# Nanobody substitutions against a DUF493 domain-containing protein

Target, a DUF493 domain-containing protein from unclassified Candidatus Margulisiibacteriota: MNNEWINLKPNNMDIFIDSKVQYPVTFELKVIIEAIKPEQENLGLLVEIFDGLRVSYSKVSTNASKTGKYVSFSVKVTIVSKEIFDRLYEEIGKIPHVKAAI

Starting nanobody (both chains numbered sequentially): DVQLVESGGGLVQPGGSLRLSCAASESIIENNDMAWYRQGPGEQRELVAVIKVGGLRAYADSVKGRFTISRDNAKNMVYLLMSNLRPEDTAVYYCNRLDGDPWGQGTQVTVSS

All structures and binding outcomes here were computed rather than measured.

## L56Q/D101Y

L56Q/D101Y was predicted to bind more weakly than the starting design, which remained the template. In the nanobody's CDR2, L56 had packed on target F27, while D101 in CDR3 had only grazed target K66. Putting a polar amide against an aromatic ring may have been costly, but the candidate could not be placed reliably.

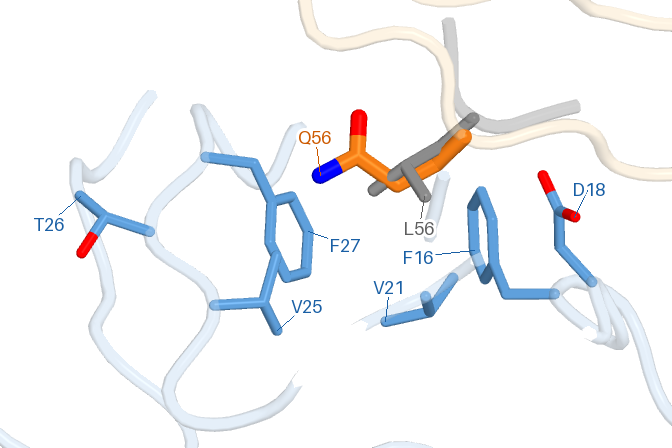
L56Q near target V21, V25 and F27, with the old side chain gray, the new one orange and target residues blue. Here and below, any dashes link polar atoms that lie close in one sampled model; some don't hold up in repeat predictions, and the text doesn't count them.

## K52H/L56F

K52H/L56F also ranked worse. Both original CDR2 residues had rested on target F27, and K52 had hydrogen-bonded to the backbone of target E28. Histidine lacks lysine's reach and phenylalanine is bulkier than leucine, but an uncertain pose left either explanation open.

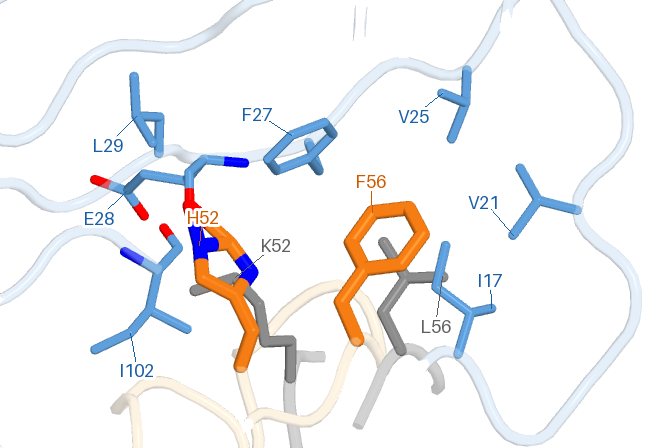
K52H and L56F beside target F27, E28 and I102.

## D33V/R57Q

With D33V/R57Q, the modelled interaction got far weaker. D33 in CDR1 had sat near the like charge of target E28, and R57 in CDR2 had brushed target residues 14–18. Removing an apparent repulsion might have seemed helpful, yet no dependable pose emerged, and the old contacts did not explain the loss.

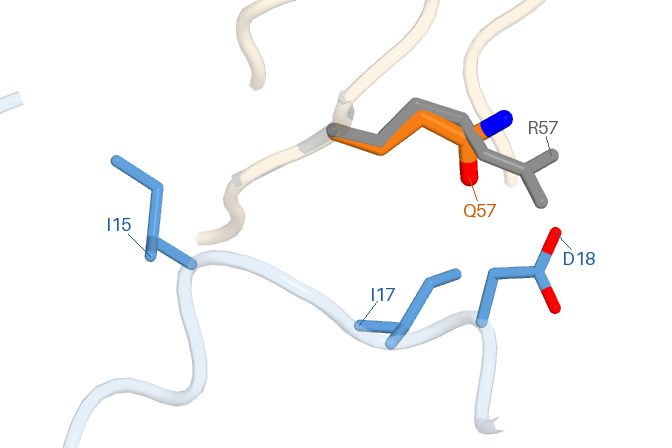
R57Q, laid onto the template's pose, near target I15, I17 and D18.

## L98V/D99S

L98V/D99S ranked about the same and was not kept. In CDR3, L98 had packed on target K30 and I102, whereas the shorter valine reached only K30. S99 settled against target W5, where the aspartate had made only glancing contacts elsewhere. The loss and gain may have offset each other.

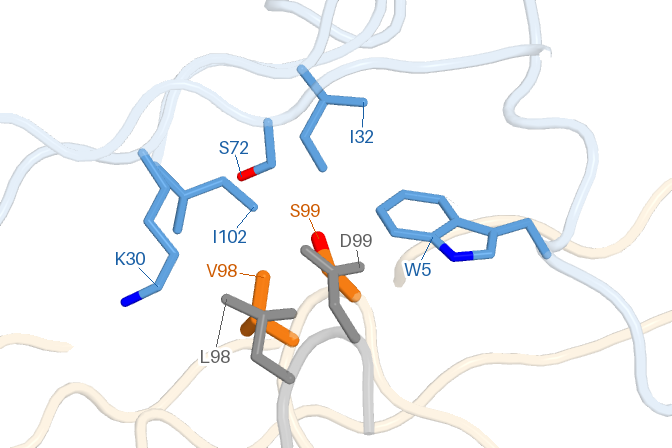
L98V and D99S near target W5, K30 and I102.

## D33N/L56A

D33N/L56A was predicted to impair binding greatly. Asparagine removed the charge near target E28, and alanine removed most of the side chain that had covered target F27. Lost hydrophobic packing was plausible, though the complex was too uncertain to separate the two effects.

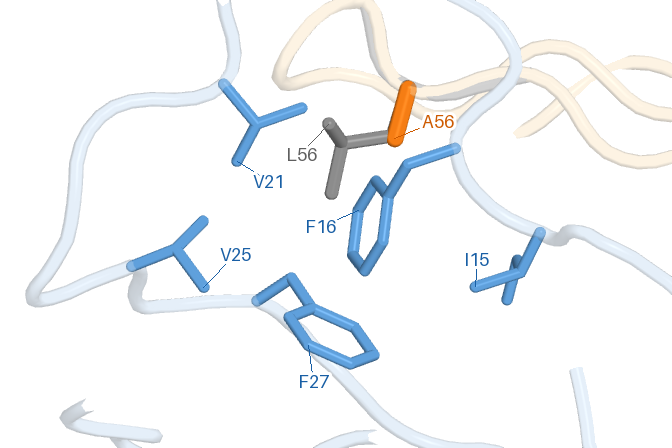
L56A, laid onto the template's pose, near target V21, V25 and F27.

## N31D/A58F

N31D/A58F was predicted to bind more tightly and became the template. Position 31 in CDR1 made no lasting target contact before or after. In CDR2, A58 had touched target I15, and phenylalanine extended that packing to target I102. A ring bridging hydrophobic residues was the likelier source of the gain, although it was not tested alone.

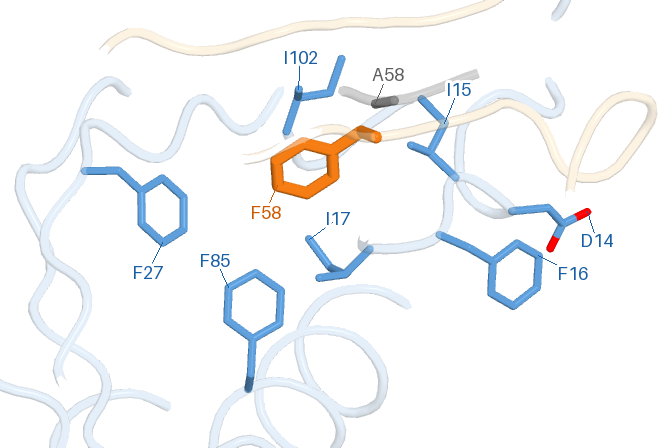
A58F among target I15, F27, F85 and I102.

## L98R/D99N

L98R/D99N ranked worse than the new template. There, L98 packed on target W5, K30 and I102, while D99 hydrogen-bonded to W5 and formed a salt bridge with K30. R98 found a salt bridge with target E28 but brought its positive charge close to K30, and N99 merely grazed target E4. The new ion pair apparently could not repay what was lost.

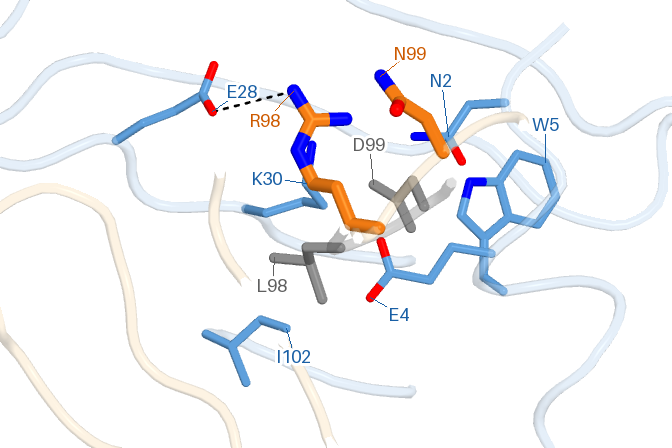
L98R and D99N near target W5, E28, K30 and I102.

## G54P/Y59V

G54P/Y59V was predicted to improve binding, and both CDR2 substitutions were carried forward. G54 had made no steady contact, whereas proline packed on target V25 and F27 and may also have stiffened the loop. Y59 had only skimmed the target, but V59 formed a backbone-to-backbone hydrogen bond with target D14. Framework D61 gained a similar bond with target N12, while nanobody V50 lost its packing on target I102. Either substitution could have driven the gain.

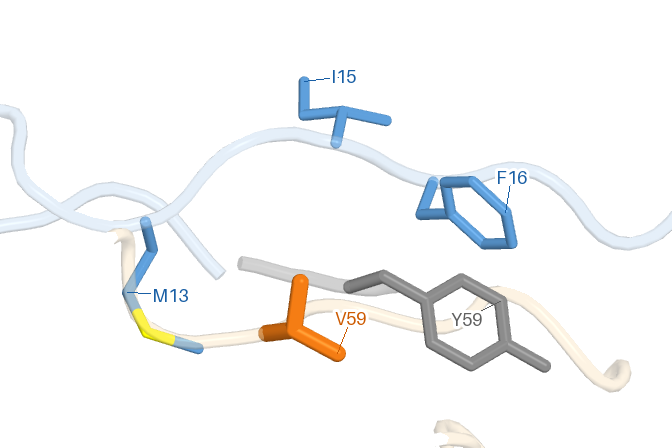
Y59V beside target M13, I15 and F16.

## L56W/F58I

The modelled interaction got weaker with L56W/F58I. L56 had packed on target V21, F27 and F85, and tryptophan added I17 and V25. F58 had touched target I15, Y89 and I102, and isoleucine exchanged Y89 for M13. Broader contact did not mean a better fit, perhaps because of crowding or the missing ring at 58.

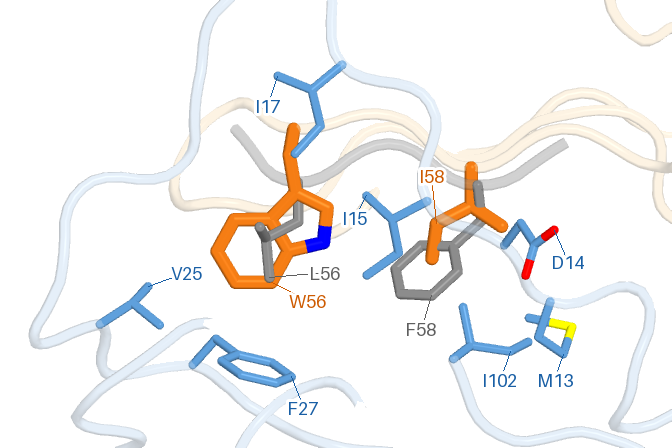
L56W and F58I near target M13, I15, V25 and F27.

## F58L/G100E

F58L/G100E left predicted binding essentially unchanged, so the template stood. Leucine kept target I15 and I102 but lost Y89, and E100 in CDR3 found no steady partner. Nanobody K64 gained packing on target F16, while R57 lost its salt bridge with target D18 and D61 its backbone bond with target N12.

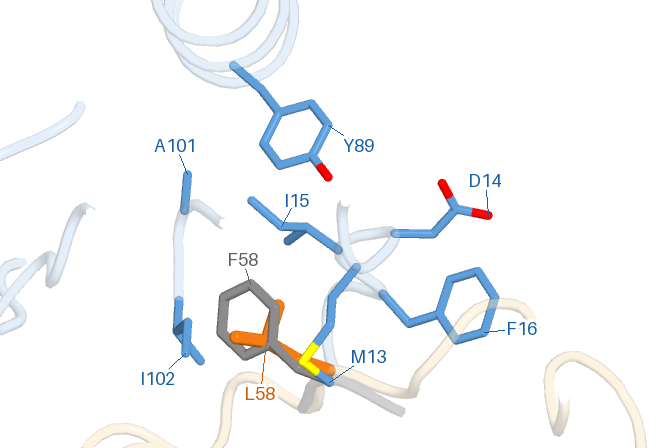
F58L near target I15, Y89 and I102.

## F58L/D101Y

F58L/D101Y likewise ranked level with the template and was set aside. L58 again held target I15 and I102, while position 101 only brushed target N2 with either side chain. Nanobody L47 and V50 gained packing on I102 as D61 lost contact with target N12. Together, the F58L candidates suggested that position 58 did not require an aromatic ring.

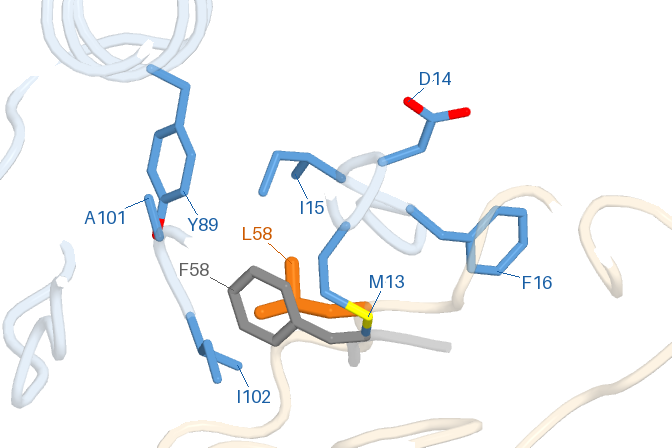
F58L beside target M13, I15 and I102.

## P54T/D101E

P54T/D101E was expected to hurt binding. Threonine kept proline's contact with target F27 but lost V25, and E101 made no steady contact. Since position 101 had been peripheral, the loss of proline's packing or rigidity was the likelier cause.

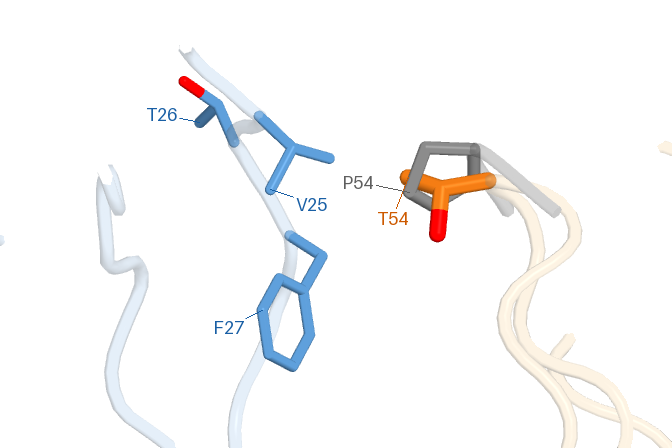
P54T beside target V25, T26 and F27.

## K52R/F58I

K52R/F58I was predicted to bind more weakly. Arginine preserved lysine's hydrogen bonds to the backbone of target E28 and I102, but no longer packed on target F27. I58 again traded target Y89 for M13. Both F58I candidates had now lost ground, hinting that isoleucine's branching near the backbone fitted less well than leucine's shape, though each carried another substitution.

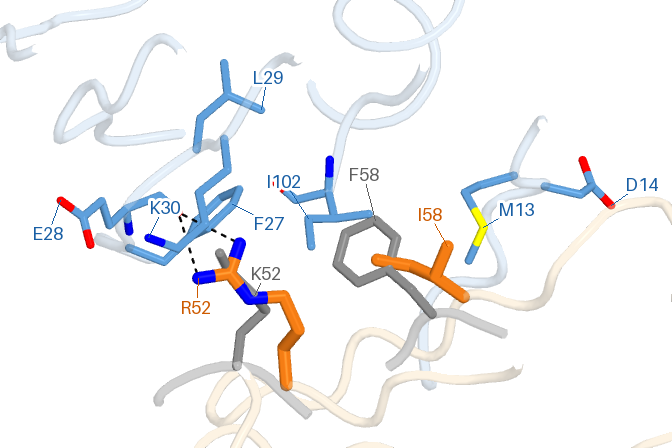
K52R and F58I near target M13, F27, E28 and I102.

## D33Y/L98I

D33Y/L98I ranked worse. Tyrosine removed the like-charge pairing with target E28, packed on F27 and E28, and hydrogen-bonded to the E28 backbone. I98 retained leucine's contacts with target K30 and I102. However, nanobody P54 lost target V25 and F27, and K52 stopped packing on I102, so the tyrosine may have displaced useful neighbours.

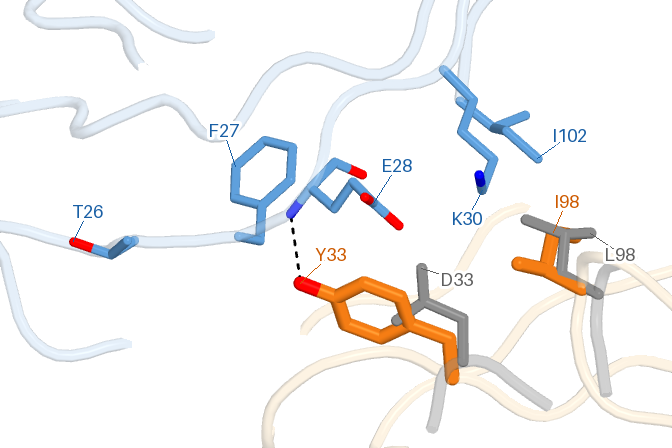
D33Y and L98I near target F27, E28, K30 and I102.

## P54Y/L56V

P54Y/L56V was predicted to impair binding. Y54 added target T26 to proline's contacts with V25 and F27, but the shorter V56 lost target V21 and F27, keeping only F85. Reduced packing at 56 or a looser loop could have outweighed the added contact.

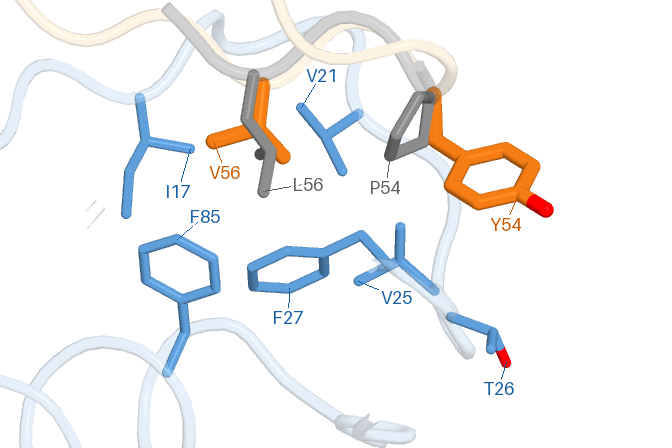
P54Y and L56V near target V21, V25, F27 and F85.

## P54W/D101S

P54W/D101S ranked far worse. Tryptophan still packed on target V25 and F27, and S101 had no steady partner. Elsewhere, nanobody K52 lost its hydrogen bond to the target I102 backbone, and R57 its salt bridge with target D18. Every replacement of P54 had come in a weaker candidate, suggesting that proline's compact, rigid shape mattered beyond its contacts.

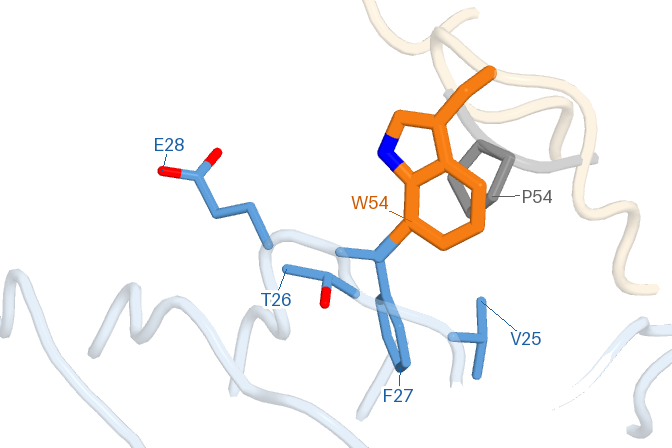
P54W beside target V25, F27 and E28.

## F58G/L98G

With F58G/L98G, the modelled interaction got weaker. Both original side chains had packed on target I102, with F58 also reaching I15 and Y89, and L98 reaching K30. The glycines barely made contact, the pose shifted, and nanobody P54 left target V25 and F27. Nanobody L47 and V50 took up packing on I102, apparently without compensating fully.

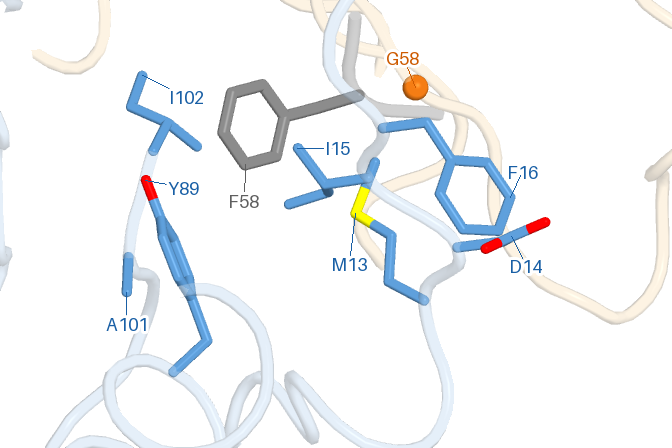
F58G near target I15, Y89 and I102.

## R57I/G100N

R57I/G100N made little difference to predicted binding and was not adopted. R57 had packed on target F16, bonded to its backbone and formed a salt bridge with target D18. Isoleucine only grazed F16, and N100 only grazed target E4. Nanobody V59 gained packing on F16, which may have helped make arginine's contacts dispensable.

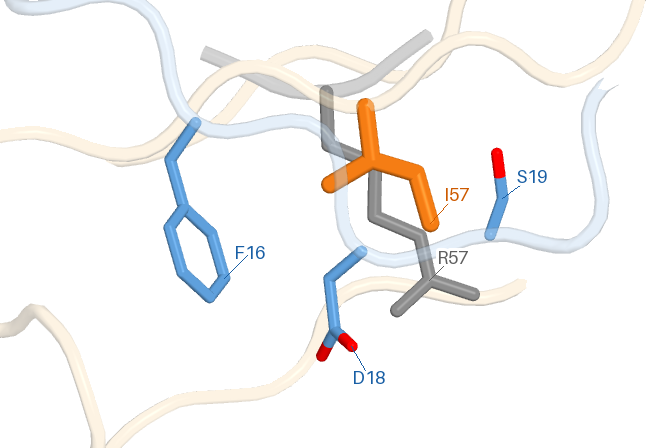
R57I beside target F16, D18 and S19.

## L56I/V59A

L56I/V59A was predicted to bind more tightly and became the template. I56 kept target F27 and F85 but gave up V21. A59 preserved the backbone bond with target D14, which needs no particular side chain. Framework R45 gained a salt bridge with target E4, but the local contacts offered no clear reason for the gain.

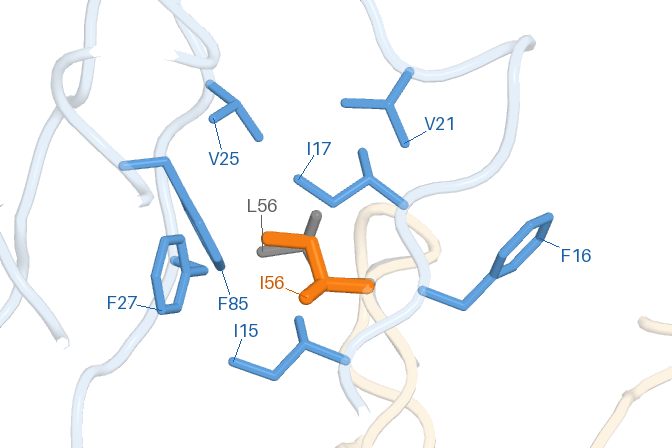
L56I among target I15, V21, F27 and F85.

## The final design

This last template was the best overall. It carried N31D/G54P/L56I/A58F/Y59A and ranked far better than the start, with moderate confidence in its predicted interface.

Final nanobody: DVQLVESGGGLVQPGGSLRLSCAASESIIEDNDMAWYRQGPGEQRELVAVIKVPGIRFAADSVKGRFTISRDNAKNMVYLLMSNLRPEDTAVYYCNRLDGDPWGQGTQVTVSS

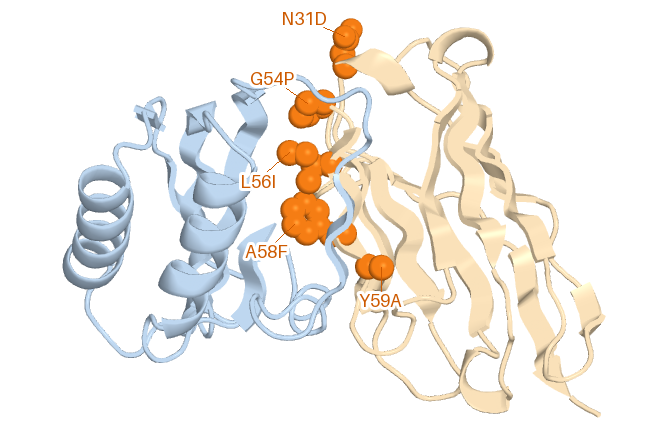
The final complex, with the target pale blue, the nanobody pale orange and side chains that differ from the start as orange spheres.

## What this target wants from a binder

Substitutions always came in pairs, so preferences at single positions remained inferences. The predictions favored a CDR2 that covered the target's hydrophobic residues with well-fitted side chains. That meant proline at 54 against target V25 and F27, isoleucine or leucine at 56 against F27 and F85, and phenylalanine or leucine at 58 against I15 and I102. Lysine suited position 52, combining packing with a hydrogen bond to the target E28 backbone.

Backbone bonds from nanobody positions 55, 57 and 59 to target D18, F16 and D14 lined the interface, and alanine sufficed at 59. In CDR3, the predictions favored an aliphatic residue at 98 near target K30 and I102, with D99 pairing with K30, though V98 with S99 was tolerated. Framework Y37 and R45 to L47 met the target's N-terminal loop, while positions 100 and 101 contributed little.

The predictions argued against replacing P54 or K52, putting polar, smaller or aromatic residues at 56, using isoleucine at 58, placing arginine at 98, or reducing both 58 and 98 to glycine. Every candidate that replaced D33 also ranked worse, despite its like charge near target E28, so an apparent flaw was not necessarily worth removing.